# Designing a minibinder against a PadR family regulator

Our target was a PadR family transcriptional regulator from a Bryobacterales bacterium.

Target sequence: MMKRRPLLEYALLGLLAQQPMTGYGLRRIFASTPMGVFSDSPGSIYPALARLERDGLIRATGQPGARAGSRLLAPARPGLAALRRWLGAEITRDDIVRRMGELLLRFAFMDQHLDAASVDRFLGQLAEAASAYVNELRAYVRSAAGPPSSTGRLALEHGIAAYQATAQWARRTRAVWRKSHALDIP

Starting binder: MDWIFLAMFALTLVVIKFMKKNDGTPDLKEMEAENKQALKDYKDGKITSEEAFKRYMKIFEKYN

Predicted starting complex, target first:
Amino acid sequence: MMKRRPLLEYALLGLLAQQPMTGYGLRRIFASTPMGVFSDSPGSIYPALARLERDGLIRATGQPGARAGSRLLAPARPGLAALRRWLGAEITRDDIVRRMGELLLRFAFMDQHLDAASVDRFLGQLAEAASAYVNELRAYVRSAAGPPSSTGRLALEHGIAAYQATAQWARRTRAVWRKSHALDIP
Amino acid sequence: MDWIFLAMFALTLVVIKFMKKNDGTPDLKEMEAENKQALKDYKDGKITSEEAFKRYMKIFEKYN
């Protein structure tokens, strides 16, 4: 079974696809901007870049012989393909339950690499998956095996409301996106 | 969904642009130090994501 590529590696690919950067520059971004929430520490940046380079997903550009942290990096063609596959992947139940932050990062990079129809499809899938999970949670709350305490039930109701808000946001955003991009709306 | 993640990403793109324009300046060094502390406090659990975002916004306004 194929192991999932770490989210940090996709974040690095996404940033490098916007413009070439040095490893030093990337480490500064992760140390001193909100992007740092996607790394465990500044020390994780160079090992992640080394893995991407070993896998042929990024390449050094610019002056030969530059020091490792000073080499200008950019995505190789396979790296752009991997990034586009990750951005365009279907949304699963597991994504909703365990990886919402990854979904948000995908959305943040998406319009730079995928067409308007793909963004529309992402928002539709997000709305559907979030709504389906709301239905699962509501069924659990009503079941005989449901939450054992009143505060447990109320905490779960808060979670249900959060997923419901996500579904509503995705639907409203999809409608706005369709109007802005002249997509034919059934 | 936590709207803070989208707002944090948008702010990151602006900060990256500022970092490139002002590389090597005292203002950038000061901004980086302040942002680094906010990120550390967030990762240490001392502040919430909303508090971190408010700090990042205040820092951004100070240097712009």

Every structure and outcome here comes from computational prediction, and none was measured in an experiment.

## Glu32Gly + Lys43Glu

Let's begin in the binder's second helix, with Glu32Gly + Lys43Glu. The starting design had no reliable placement on the target, so neither old residue had known partners. The variant underperformed in silico. Its placement was also uncertain, leaving no contacts to explain the result.

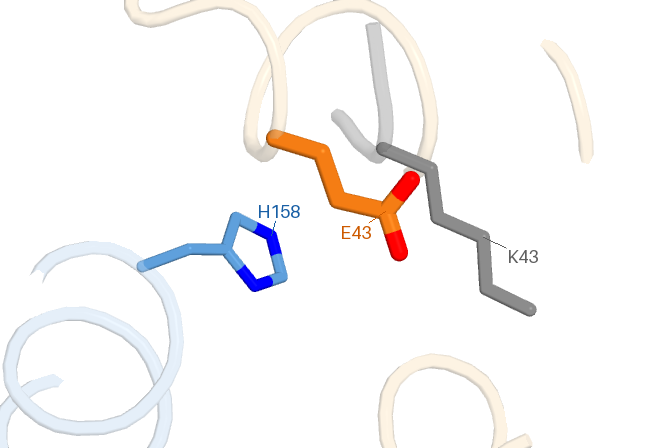
Lys43Glu near target His158, with the old side chain in gray, the new one in orange and target residues in blue. Each close-up shows one of several predicted models, with close polar atoms joined by dashes; the text follows the consensus of the predictions, so the two can differ.

## Glu32Arg + Tyr56Asn

Next, Glu32Arg reversed a charge and Tyr56Asn removed a ring from the third helix, again with no known contacts to go on. Binding was predicted to weaken. No convincing complex emerged, so the cause stayed open.

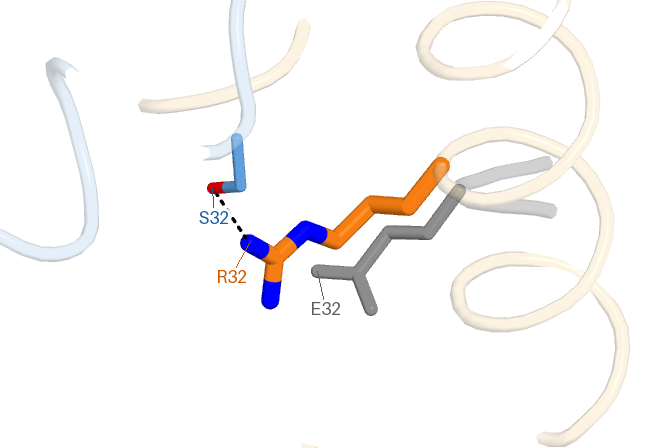
Glu32Arg beside target Ser32.

## Val15Ile

Val15Ile added one carbon to a first-helix residue whose partners were still unknown. This variant outperformed the start in silico and became the best design so far. We now had a credible complex, with Ile15 against target Thr33. The longer hydrophobic side chain probably helped seat the helix.

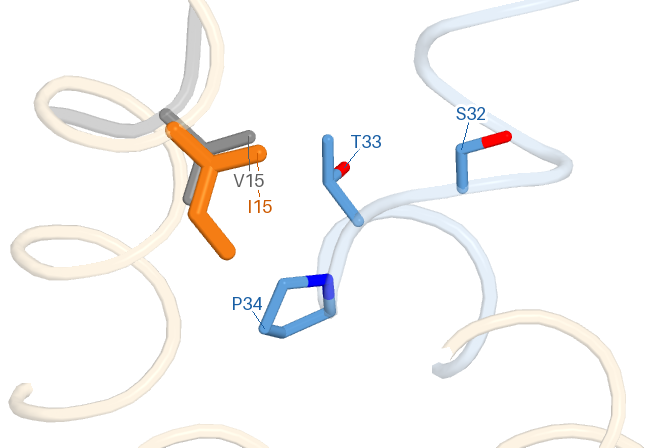
Val15Ile with target Ser32, Thr33 and Pro34.

## Met8Ala + Phe9Trp + Lys43Ile

Binder Met8 rested on target Pro34, and Phe9 lay among target Met35, Ala108 and Phe109. Binder Lys43 hydrogen-bonded to the target backbone at Gly36 and Ser39. Changing all three was predicted to weaken binding greatly, and the model could no longer place the binder reliably. Alanine may have left a gap, tryptophan may have crowded its pocket, and isoleucine cannot donate side-chain hydrogen bonds. We could not separate these effects.

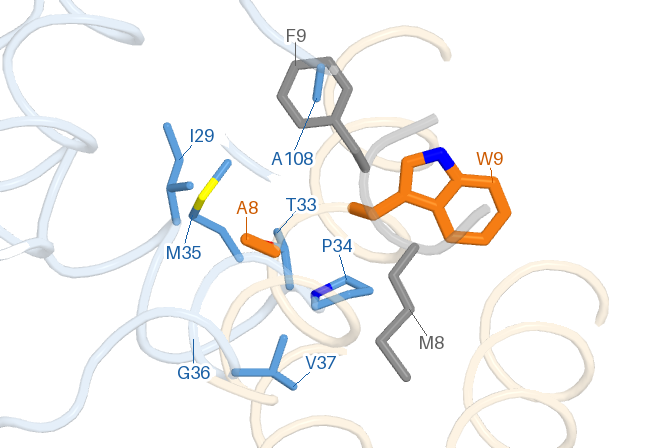
Phe9Trp + Met8Ala near target Pro34, Met35, Val37 and Ala108.

## Met1Asn

The binder's first residue, Met1, touched target Met100, Leu104 and Thr166, and made a backbone hydrogen bond with Ala162. With asparagine there, the variant was predicted to bind more tightly, and we carried it forward. Asn1 itself held no lasting contact. Binder Asp2 now met target Leu104 and hydrogen-bonded to Thr166, while binder Trp3 left target Trp169. Perhaps the helix tip settled better, although this exchange of contacts does not clearly explain the gain.

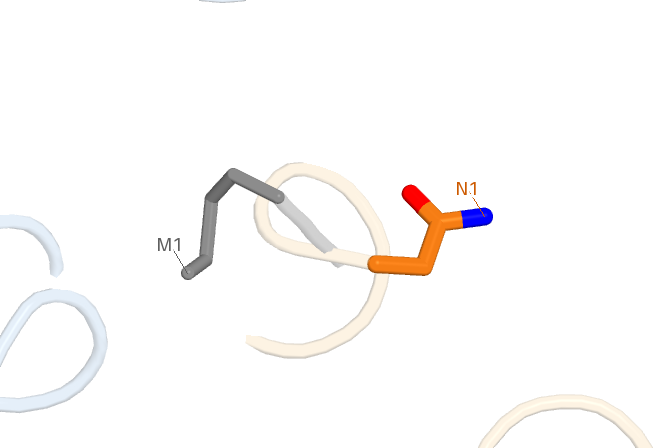
Met1Asn, with no target residue close enough to draw.

## Ile15Val + Lys36Ala

By now binder Ile15 spanned target Thr33 and Pro34, and binder Lys36 leaned on target Ala31. Shortening both underperformed the best design so far in silico. Val15 reached only Thr33, and Ala36 merely grazed target Ala31 and Ser32. Elsewhere, binder Met19 gained target Ile29 and binder Leu39 lost target Val37. The result fitted the earlier preference for isoleucine, though Lys36Ala may have contributed.

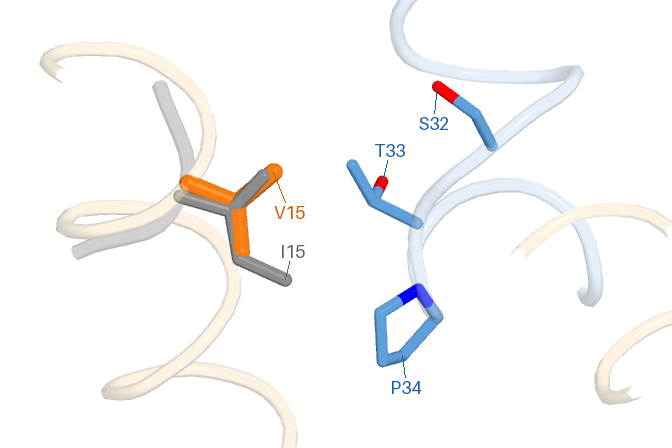
Ile15Val with target Ser32, Thr33 and Pro34.

## Glu32Trp

Binder Glu32 formed a salt bridge with target Arg28 and lay against target Ser32. Tryptophan in its place was predicted to weaken binding sharply, and no dependable complex remained. This change came alone, so we can tie the loss to one position. A bulky, neutral ring probably suited this polar spot poorly, since it cannot pair with arginine's charge as a carboxylate does.

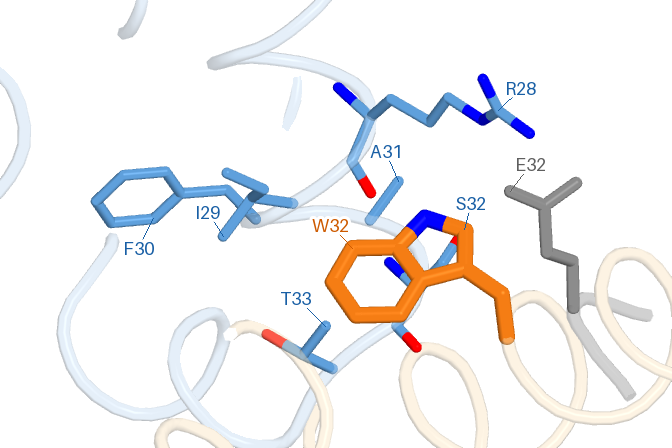
Glu32Trp near target Arg28, Ala31 and Ser32.

## Leu11Met + Glu32Asp + Leu39Val

Here Glu32Asp kept the charge facing target Arg28 but shortened the side chain. Binder Leu11 had touched target Pro34, and Leu39 had covered target Ala31, Gly36 and Val37. Together, the changes were predicted to make the design bind far more weakly, with no trustworthy placement. Aspartate and valine may both have fallen short of their partners, but methionine could share the blame.

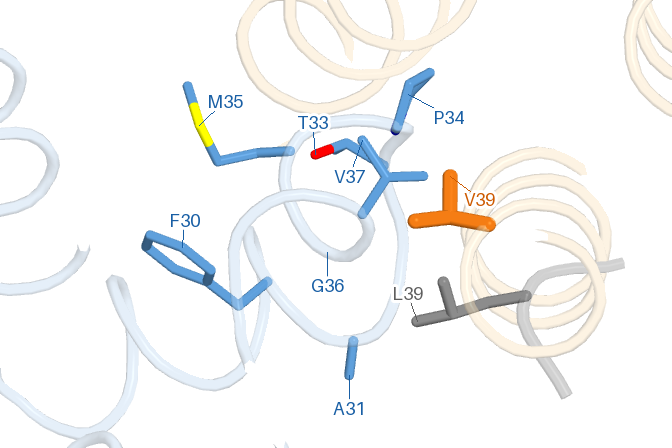
Leu39Val near target Ala31, Gly36 and Val37.

## Ile15Glu + Leu39Lys + Tyr42Arg

Now consider charges at three packing positions. Binder Ile15 sat on target Thr33 and Pro34, Leu39 on target Ala31, Gly36 and Val37, and Tyr42 on that same Val37. The variant underperformed by a wide margin in silico and lost its defined placement. Burying a charge means stripping away its water, and this largely nonpolar patch probably offered little in return.

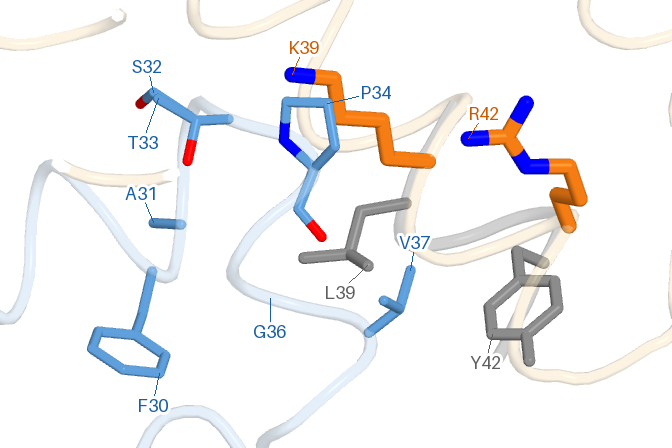
Leu39Lys + Tyr42Arg near target Ala31, Gly36 and Val37.

## Glu32Thr + Lys36Val + Tyr42Met

These changes ran along the binder's second helix, where Glu32 paired with target Arg28, Lys36 touched target Ala31 and Tyr42 touched target Val37. Predicted binding weakened substantially, and the binder's position became uncertain. Losing the salt bridge was one plausible cause. Threonine and valine also branch close to the backbone, which helices tend to disfavor.

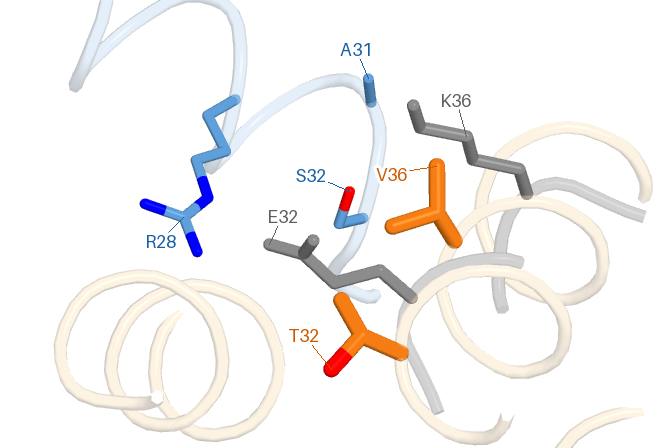
Glu32Thr + Lys36Val near target Arg28, Ala31 and Ser32.

## Thr12Ser + Leu13Met

Back in the first helix, binder Thr12 touched target Thr33 and Met35 and hydrogen-bonded to the Met35 backbone. Leu13 only brushed target Gln18. The pair of changes was predicted to strengthen binding, giving a new best design so far.

Ser12 kept the hydrogen bond and the Met35 contact, and Met13 reached Met35 too. Binder Trp3 gained target Thr166 and Trp169, while Asp2 lost target Leu104 and Thr166, and binder Leu6 lost Trp169. A smaller hydroxyl-bearing residue beside a flexible methionine may have let the helix fit more closely, but neither change was tested alone.

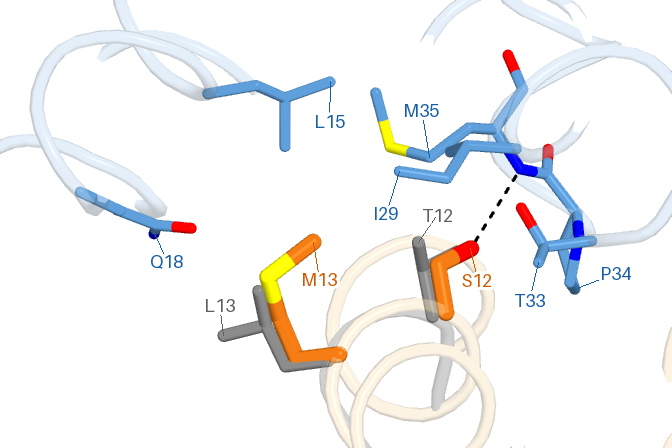
Thr12Ser + Leu13Met with target Gln18, Thr33 and Met35.

## Lys20Glu + Glu30Arg + Tyr56Phe

Binder Lys20 hydrogen-bonded to target Gln19, Glu30 had no persistent target partner, and Tyr56 touched target Thr33 and Pro34. The variant outperformed the best design so far in silico, so all three changes stayed.

Glu20 still bonded to Gln19, whose amide can both donate and accept hydrogen bonds. Arg30 stayed out of steady contact, and Phe56 kept only Pro34. Binder Met8 gained target Val37 and Phe9 gained target Phe38, while Met13 left target Met35. Better hydrophobic packing along the first helix may explain the gain, though we cannot credit a single change.

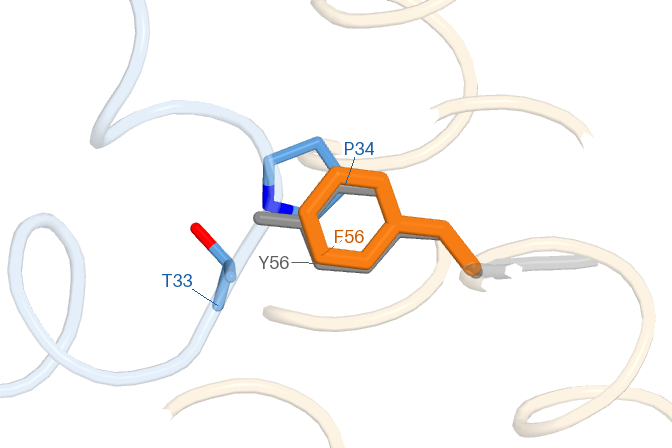
Tyr56Phe with target Thr33 and Pro34.

## Phe9Met + Glu20Asp

Binder Phe9 now filled a pocket formed by target Met35, Phe38, Leu105, Ala108 and Phe109, while Glu20 held target Gln19. With methionine and aspartate substituted, the design was predicted to bind more weakly.

Asp20 preserved the hydrogen bond, but Met9 missed Phe109. Binder Met13 picked up Phe109 and Leu6 picked up target Trp169, while binder Trp3, Leu6 and Met8 lost target Leu104, Ala108 and Val37, respectively. My inference is that a phenyl ring fitted this pocket better, although Glu20Asp could also have mattered.

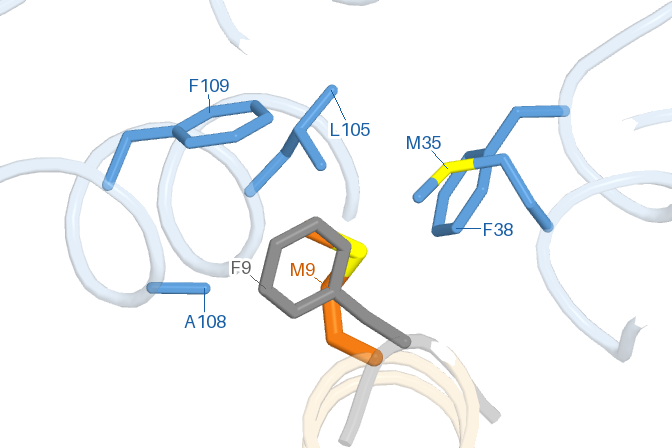
Phe9Met among target Met35, Phe38, Leu105, Ala108 and Phe109.

## Ile16Val + Leu28Phe + Phe56Leu

Binder Ile16 lay against target Ile29, Leu28 skimmed target Arg28, and Phe56 rested on target Pro34. These hydrophobic swaps underperformed heavily in silico. Yet each new residue kept its predecessor's partner. Elsewhere, binder Leu6, Met8 and Ile15 lost target Ala108, Val37 and Pro34, respectively, while binder Leu39 gained target Ser32 and Thr33. The first helix may have loosened, but the contacts hardly account for so large a drop.

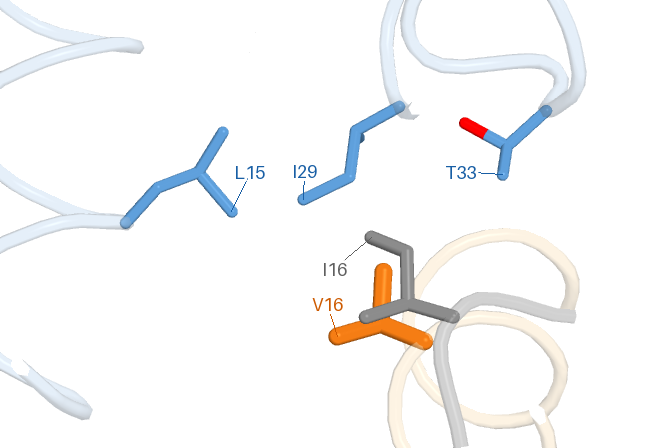
Ile16Val with target Leu15, Ile29 and Thr33.

## Asn35Gln + Lys43Ile

Binder Asn35 touched target Ser32 and hydrogen-bonded to its backbone. Binder Lys43 bonded to the target backbone at Gly36, Ser39 and Asp40. The two changes were predicted to weaken binding severely, and the complex was no longer reliably modelled. Isoleucine cannot replace lysine's hydrogen bonds, and glutamine may have been too long for Asn35's geometry. Both variants containing Lys43Ile lost their placement, but neither isolated it.

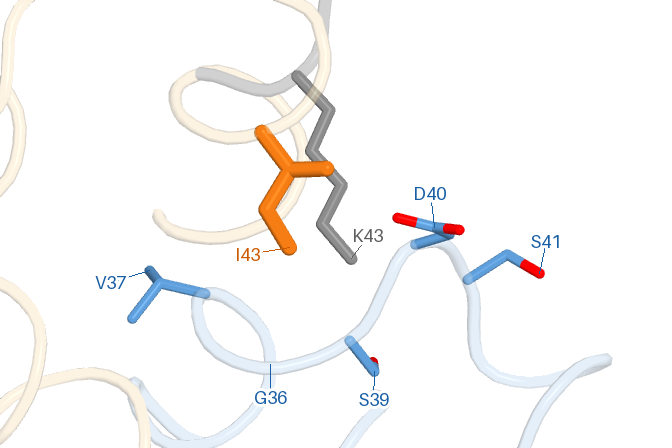
Lys43Ile near target Gly36, Ser39 and Asp40.

## What this target wants from a binder

The best design overall carried Met1Asn + Thr12Ser + Leu13Met + Val15Ile + Lys20Glu + Glu30Arg + Tyr56Phe. It had a confidently modelled interface and far outperformed the start in silico.

Final binder: NDWIFLAMFALSMVIIKFMEKNDGTPDLKRMEAENKQALKDYKDGKITSEEAFKRFMKIFEKYN

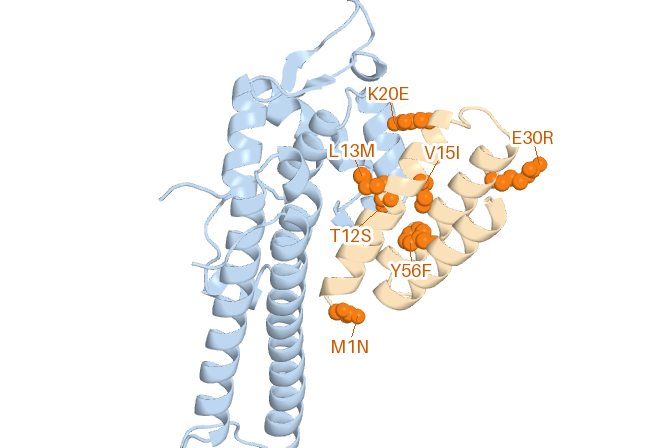
The final complex, with the target in pale blue, the binder in pale orange and side chains that differ from the start as orange spheres.

So what did the predictions favor? First, they favored a hydrophobic face on the binder's first helix, with Phe9 in the pocket around target Phe38 and Phe109, and Ile15 across target Thr33 and Pro34. Binder Met8, Leu11 and Phe56 also covered Pro34, Ile16 met target Ile29, and Trp3 lay against target Trp169. On the second helix, Leu39 and Tyr42 covered target Ala31, Gly36 and Val37.

Second, they favored polar groups with suitable reach. Binder Glu32 paired with target Arg28, as did Asp23. Binder Ser12, Asn35 and Lys43 hydrogen-bonded to the target's backbone, and Glu20 to target Gln19.

The predictions argued against charges at binder positions 15, 39 and 42, shorter side chains at 15 and 39, and replacing Phe9, Glu32 or Lys43. Most of that evidence came from combined changes. The clearest lessons from single changes were to prefer isoleucine over valine at 15, asparagine over methionine at 1, and glutamate over tryptophan at 32.